Researcher: The target is a winged helix-turn-helix transcriptional regulator from Archaea, with this sequence: MKDDKFLKCIVDANRRKILKFLGEGEKCVNEISEFTGIEQSLVSHHLKMLRDCGLVKGRQDGKKTMYSLSDDEIYSIIKMIEKVAYKIIKECE

The starting antibody Fv, numbered sequentially along each chain, is: VH: QVQLVQSGAEVKKPGASVKVSCKAFGYNFASSILHWVRQAPGQGLEWVGWIFPDSGSTRYAQKFQGRVTMTRDTSISTAYMELSRLRSDDTAVYYCARHQPKLGGALGSWGQGTMVTVSS VL: DIQMTQSPSSVSASVGDRVTIACQASQYINDYLNWYQQRPGKAPQLLIYKASSLLSGVPSRFSGSGSGTDFTLTINSLQPEDFATYYCQQNYEFPLTFGGGTKLEIK

Predicted starting complex, target first:
Amino acid sequence: MKDDKFLKCIVDANRRKILKFLGEGEKCVNEISEFTGIEQSLVSHHLKMLRDCGLVKGRQDGKKTMYSLSDDEIYSIIKMIEKVAYKIIKECE
Amino acid sequence: QVQLVQSGAEVKKPGASVKVSCKAFGYNFASSILHWVRQAPGQGLEWVGWIFPDSGSTRYAQKFQGRVTMTRDTSISTAYMELSRLRSDDTAVYYCARHQPKLGGALGSWGQGTMVTVSS
Amino acid sequence: DIQMTQSPSSVSASVGDRVTIACQASQYINDYLNWYQQRPGKAPQLLIYKASSLLSGVPSRFSGSGSGTDFTLTINSLQPEDFATYYCQQNYEFPLTFGGGTKLEIK
Repeated sequence: MKDDKFLKCIVDANRRKILKFLGEGEKCVNEISEFTGIEQSLVSHHLKMLRDCGLVKGRQDGKKTMYSLSDDEIYSIIKMIEKVAYKIIKECE
Repeated sequence: QVQLVQSGAEVKKPGASVKVSCKAFGYNFASSILHWVRQAPGQGLEWVGWIFPDSGSTRYAQKFQGRVTMTRDTSISTAYMELSRLRSDDTAVYYCARHQPKLGGALGSWGQGTMVTVSS
Repeated sequence: DIQMTQSPSSVSASVGDRVTIACQASQYINDYLNWYQQRPGKAPQLLIYKASSLLSGVPSRFSGSGSGTDFTLTINSLQPEDFATYYCQQNYEFPLTFGGGTKLEIK
């Protein structure tokens, strides 16, 4: 199921952080690492996973790969998940 | 100790350009995002944009798009903000401020500010 | 763009008082809310990040609370050096936006 693959790809909190930042436009690994606070090798790992599931695409710009969202609606989905979860999910005591 | 030292006050006529500098000390300048924020006299704070010195990548607030250019020279750990086609409502103190991921992306270090006055 | 509304715009208080400053975002920002202090003629200084985390070196009389859209800065036992303007700021999305400021005047 394509929706199952999508959901599995976004279950990780670091991957959601990366997707949110890419909603602001095209970025390289260094920019993503600096903005998100996620270590560069871990960012690269997650970008590979996001690219494999089709949520992120890469464009070569000289020696750097520039990453972007495959679809602008991905950003909207991530923001809505956070908004709805904040409103309705009860925290354990 | 992290320190951001900005260039001195500027007086400009409408239609001119101004270039403000921000020299960084005490951290890896190339690897940290630097923001520019301005404050008109007696007013609040307004974000102008950011630059990532390593790549030179920038993001500008829409109201400045087309009039602002942010650059850097990593060999001297210095960022620049140039604002063109100045008008009287560009009169403000311009600050550089360091983005700090370990502080949740807050602006943890600020320059002393550069007063830019635009008057005829 | 996310609008940040601060209240009150100014407050007069005595040394030793407890002061609260409110900040409201026009939409959900999680806990991506920062507080800055600006003394007259000086650059802003970070006090609190991520809604409630005190920056190292900031006196414990400062505290922040809130999440979502409604946030509060509290100063317990106000001191003379706390005379300043306080700004909230969101960094949930670009453009970064600031509240209009709260000027704290000490009697």

Modeller: Every structure and outcome here comes from computed predictions, not from measurements.

Researcher: Is VH H99I tolerated without loss of predicted affinity?

Modeller: No, predicted affinity is lost against the starting design, which remains our reference. In CDR-H3, H99 rests against target F35. Isoleucine lacks its flat, polar ring, which may matter, but the variant cannot be placed reliably enough to show new contacts.

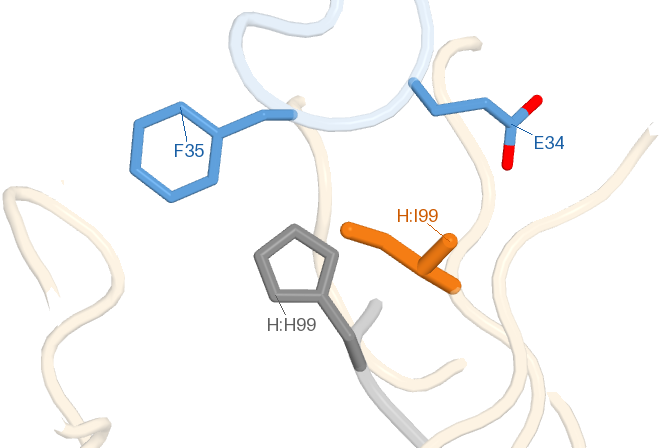
VH H99I beside target E34 and F35, with the old side chain gray, the new one orange and target residues blue. In every panel, a dashed line is a polar contact in that particular model; the text follows the consensus of the predictions, so the two can differ.

Researcher: Up, down or flat: how does VH S32T + VH D54S + VL Y32R affect modelled binding?

Modeller: Sharply down, with no dependable pose predicted. In the reference, VH S32 and VL Y32 only graze target E34 and K20, respectively, while D54 in CDR-H2 hydrogen-bonds to target N30 and forms a salt bridge with target K64. Losing that charge pair could hurt, but the three mutations are not separated.

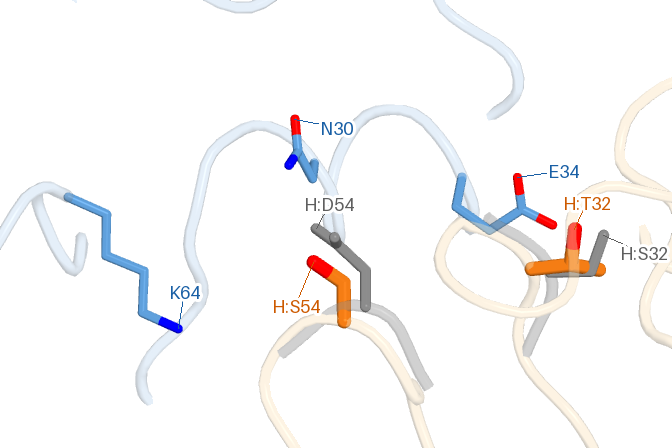
VH D54S and VH S32T with target N30, E34 and K64.

Researcher: Can VH R59N be regarded as beneficial for engaging the target?

Modeller: No, it is predicted to be inconsequential, so the reference stays. The CDR-H2 arginine makes a salt bridge to target E24 and a hydrogen bond to its backbone, whereas asparagine hardly reaches it. Elsewhere, VL S67 loses contacts with target Y86, but VH W50 meets target F21 and VH H99 hydrogen-bonds to the backbone of target F35, perhaps compensating.

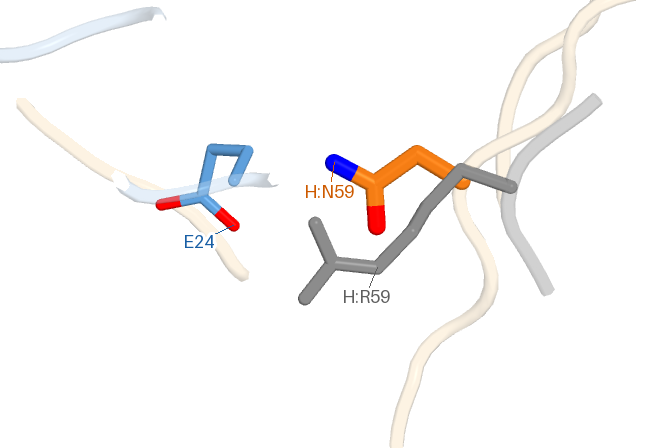
VH R59N with target E24.

Researcher: Does predicted affinity survive VH S55Y + VH R59A + VL Y92E?

Modeller: Yes, and it is even predicted to improve, making this the reference. In CDR-H2, tyrosine replaces a marginal serine and lies against target C28, K64 and M66, while A59 gives up target E24. In CDR-L3, Y92 leaned on target K20 and hydrogen-bonded to target E82; glutamate forms a salt bridge with the former but sits near the latter's like charge. The added packing and charge pair may outweigh the losses, though no single mutation can take the credit.

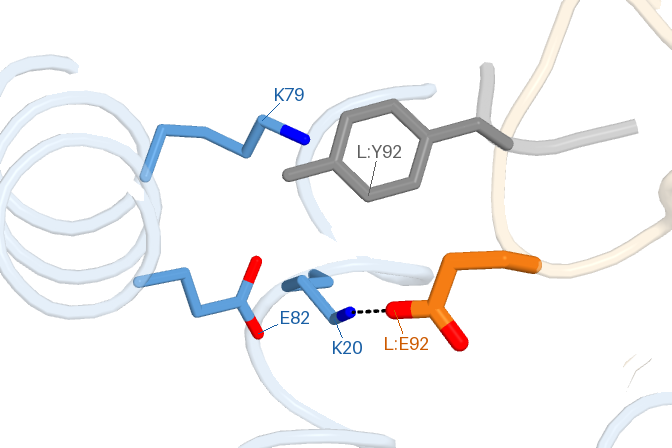
VL Y92E with target K20, K79 and E82.

Researcher: Does VH H99D send modelled binding up, down or nowhere?

Modeller: Far down in the prediction. Histidine contacts target F35 and hydrogen-bonds to its backbone. The aspartate variant has no trustworthy pose, but a short, negative side chain plausibly suits neither that aromatic ring nor the neighboring target E34.

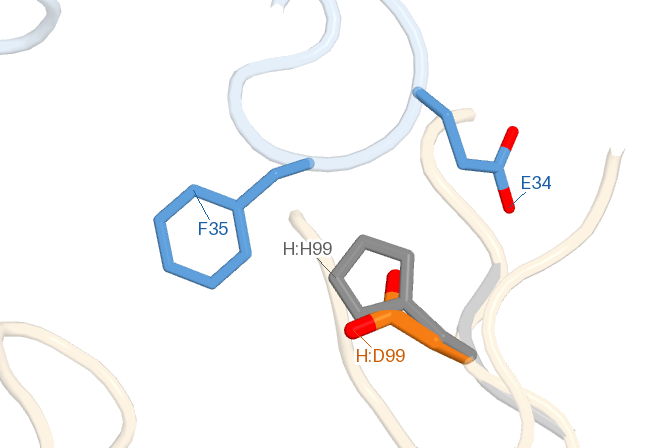
VH H99D laid onto the earlier design's pose, with target E34 and F35.

Researcher: Would VH D54T count as beneficial?

Modeller: No, it is predicted to be detrimental. Threonine loses the salt bridge to target K64 and finds no lasting contact. VH Y55 gains a hydrogen bond to target N30 but leaves target M66, and VH W50 leaves target E31. The negative charge at VH 54 appears useful.

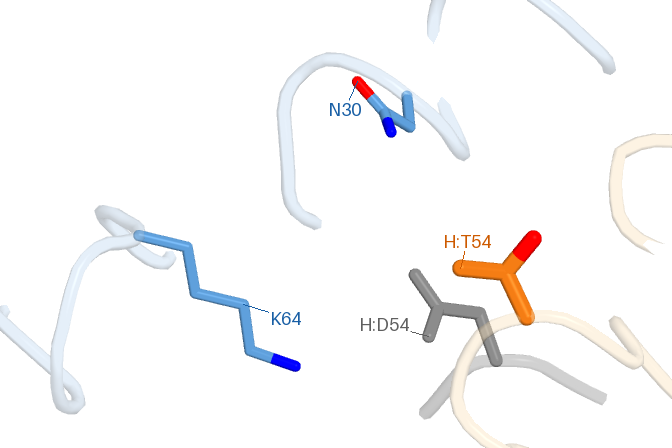
VH D54T with target N30 and K64.

Researcher: Is VH S32Y + VH F52K + VL F94N tolerated?

Modeller: No, much predicted affinity is lost. VH S32 only brushes target E34, but VH F52 covers target N30, E31 and E34, and VL F94 sits against target F21, E24 and F35. Replacing both rings with polar side chains may remove important packing, although the new arrangement is too uncertain to assign blame.

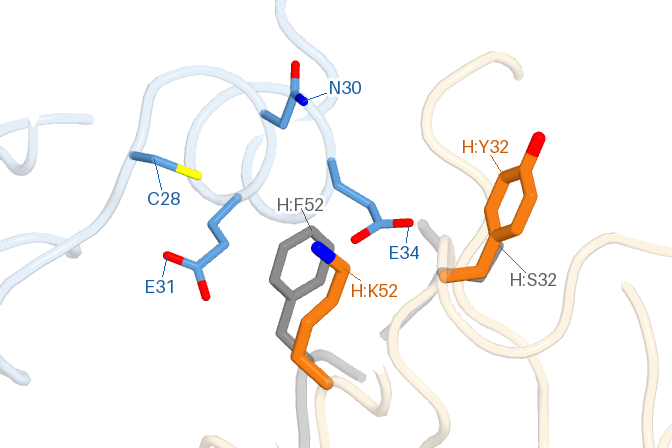
VH F52K and VH S32Y with target C28, N30, E31 and E34.

Researcher: Up, down or flat for VH I33R + VH Y55L + VL Y28W?

Modeller: Predicted binding is steeply down. I33 in CDR-H1 nestles against target E34 and F35, with a backbone hydrogen bond to the glutamate. VH Y55 covers target C28, K64 and M66, and VL Y28 meets target Y86. Three packing sites change together and no credible pose emerges, so the cause stays open.

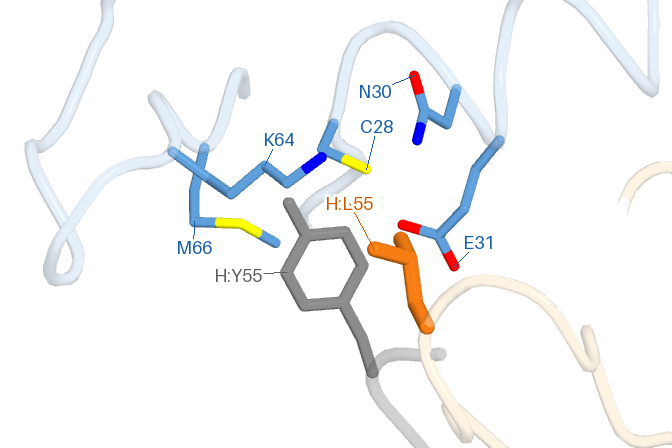
VH Y55L with target C28, N30, E31, K64 and M66.

Researcher: Does VH H99L benefit target engagement?

Modeller: No, the modelled effect is detrimental. Leucine touches target E34 and gives up histidine's packing and hydrogen bond at target F35. VH W50 and F52 also lose contacts, while VL gains some with target K17 and K20. Isoleucine, aspartate and leucine all fall short, suggesting that this site favors a ring able to hydrogen-bond.

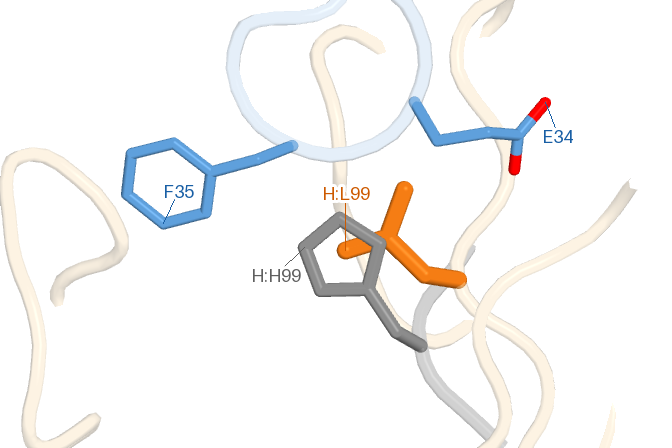
VH H99L with target E34 and F35.

Researcher: Can the design take VL Y28F without losing predicted affinity?

Modeller: Yes, predicted affinity is about unchanged, and the reference keeps tyrosine. Either ring in CDR-L1 lies against target Y86, and phenylalanine also reaches target E82. The hydroxyl seems dispensable.

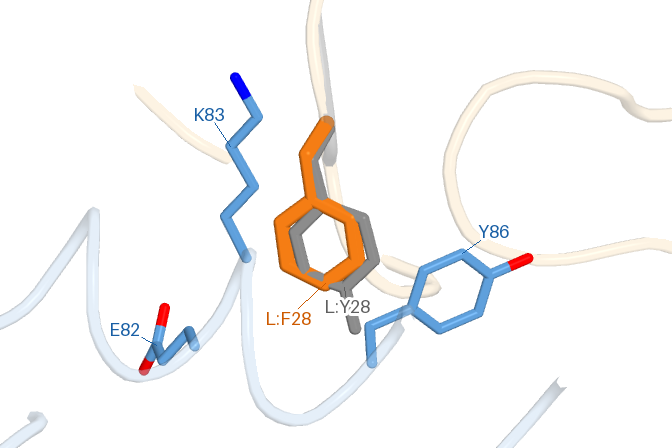
VL Y28F, with the old binder laid onto the new pose, beside target E82, K83 and Y86.

Researcher: Which way, if any, does VH Y55D + VH S57Y + VL F94H move computed binding?

Modeller: Down, by a large predicted margin. The mutations remove the VH Y55 ring from target C28, K64 and M66, enlarge a serine that hydrogen-bonds to target E31, and put a more polar ring by target F21 and F35. Any could contribute, and the variant's contacts are unresolved.

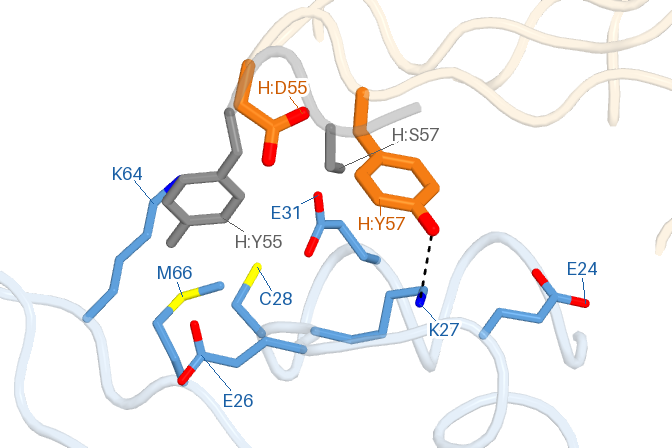
VH Y55D and VH S57Y with target E24, E26, K27, C28, E31, K64 and M66.

Researcher: Can VH F52V + VH A59R + VH P101D be called beneficial?

Modeller: No, it is predicted to be strongly detrimental, without a reliable pose. Arginine restores the starting residue where alanine makes no stable contact. Valine shrinks the side chain covering target N30, E31 and E34, and aspartate puts negative charge where the CDR-H3 proline meets target E34. Lost packing and repulsion are both plausible, but neither is isolated.

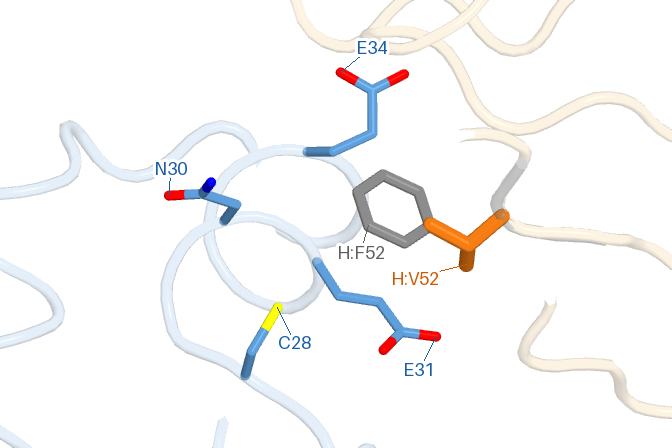
VH F52V laid onto the earlier design's pose, with target C28, N30, E31 and E34.

Researcher: Is VH A59H tolerated?

Modeller: Yes, with computed affinity essentially unchanged, so alanine stays. Histidine reaches target E24, which alanine does not steadily touch. Together with the asparagine result, this suggests that contact from VH 59 adds little.

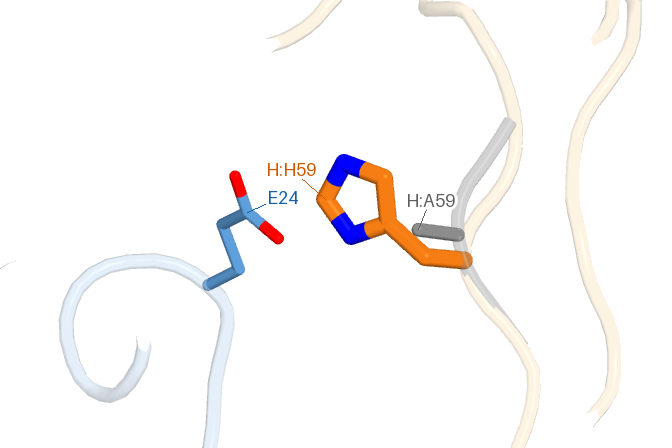
VH A59H with target E24.

Researcher: Up, down or flat with VH W50N?

Modeller: Predicted binding is up, and this becomes the reference. The CDR-H2 tryptophan lay against target F21, K27 and E31, whereas asparagine has no persistent contact here. Meanwhile, VH I33 gains target E31, VH F52 gains target C28, and VH Y55 shifts from target K64 to D61. Removing bulk may let these neighbors settle better.

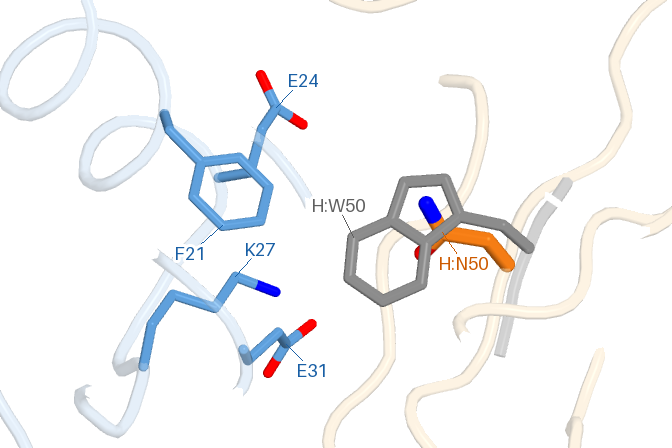
VH W50N with target F21, E24, K27 and E31.

Researcher: Is VH S57Y beneficial for engagement?

Modeller: No, it is highly detrimental in the prediction. The CDR-H2 serine hydrogen-bonds to target E31. Tyrosine also has a hydroxyl, but carries it much farther out on a bulky ring. Crowding is a reasonable inference, though there is no convincing pose to confirm it.

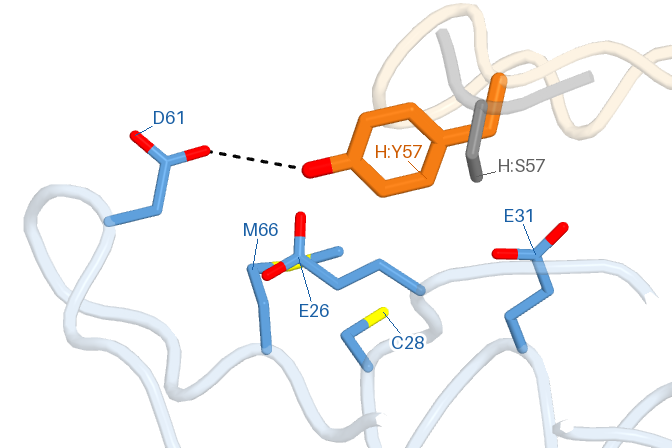
VH S57Y with target E26, C28, E31, D61 and M66.

Researcher: Does VH D54W preserve predicted affinity?

Modeller: No, predicted affinity drops. Tryptophan lies against target N30 and K64 but cannot reproduce aspartate's salt bridge to the lysine. A small and a large neutral replacement both do worse, which points to charge as the useful feature.

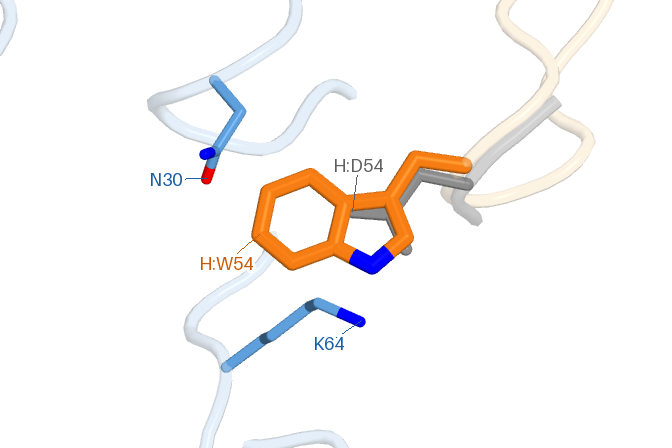
VH D54W with target N30 and K64.

Researcher: Is modelled binding up, down or flat with VH Y55L alone?

Modeller: Down, and the predicted loss is large. Tyrosine contacts target D61 and M66 and hydrogen-bonds to the aspartate. Leucine instead meets target C28 and K64, while VH I33 loses target E31 and VH F52 loses target C28. Hydrophobic bulk alone seems unable to replace tyrosine's reach and hydroxyl.

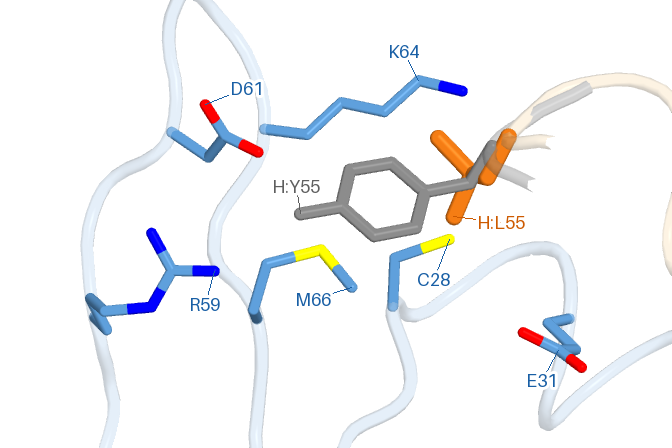
VH Y55L with target C28, E31, R59, D61, K64 and M66.

Researcher: Can VL E93Y be regarded as beneficial?

Modeller: Yes, it is predicted to be beneficial and becomes the reference. The CDR-L3 glutamate formed a salt bridge with target K79 but sat near the negative target E82. Tyrosine rests against target K20 and K79 and hydrogen-bonds to target E82, plausibly turning repulsion into attraction. VL Q27 also gains contacts with target K79 and K83, although VL F94 leaves target F21 and F35, and VH H99 leaves target E34.

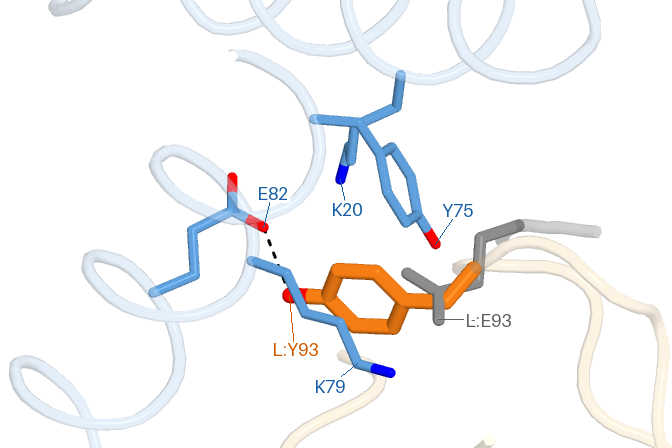
VL E93Y with target K20, Y75, K79 and E82.

Researcher: Which design is best overall?

Modeller: The one carrying VH W50N + VH S55Y + VH R59A + VL Y92E + VL E93Y. It is predicted to be far better than the start, with moderate confidence in its interface. Its sequence is: VH: QVQLVQSGAEVKKPGASVKVSCKAFGYNFASSILHWVRQAPGQGLEWVGNIFPDYGSTAYAQKFQGRVTMTRDTSISTAYMELSRLRSDDTAVYYCARHQPKLGGALGSWGQGTMVTVSS VL: DIQMTQSPSSVSASVGDRVTIACQASQYINDYLNWYQQRPGKAPQLLIYKASSLLSGVPSRFSGSGSGTDFTLTINSLQPEDFATYYCQQNEYFPLTFGGGTKLEIK

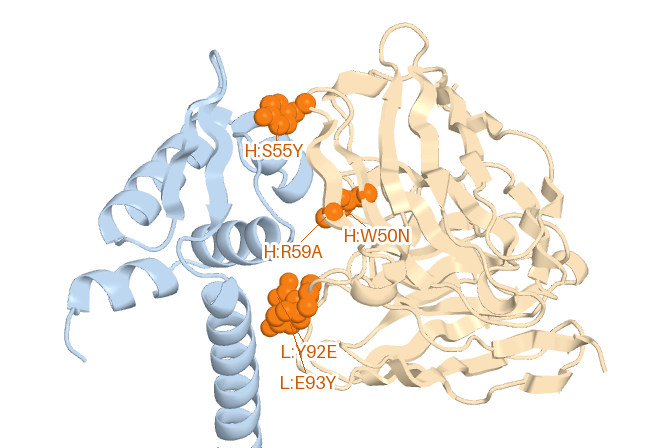
The whole final complex, with the target pale blue, the binder pale orange and side chains that differ from the start as orange spheres.

Researcher: What does this target want from a binder?

Modeller: The predictions favor nonpolar packing from VH I33, F52 and P101 across the target helix bearing N30, E31, E34 and F35, although those binder positions change only in combinations. Single mutations give firmer support to the surrounding polar contacts: histidine at VH 99 for target F35, a small serine at VH 57 for target E31, aspartate at VH 54 for target K64, and tyrosine at VH 55 for target D61 and M66.

On VL, they favor tyrosine at 93 among target K20, K79 and E82, and accept tyrosine or phenylalanine at 28 against target Y86. VL E92 pairs with target K20, and VL F94 ends up against target E24 and Y75, but neither contribution is isolated. VH 50 does better as asparagine than tryptophan, and VH 59 looks permissive; both touch target E24 in the final model.

The predictions argue against bulk at VH 57, neutral replacements at VH 54, leucine at VH 55, and aliphatic or acidic residues at VH 99.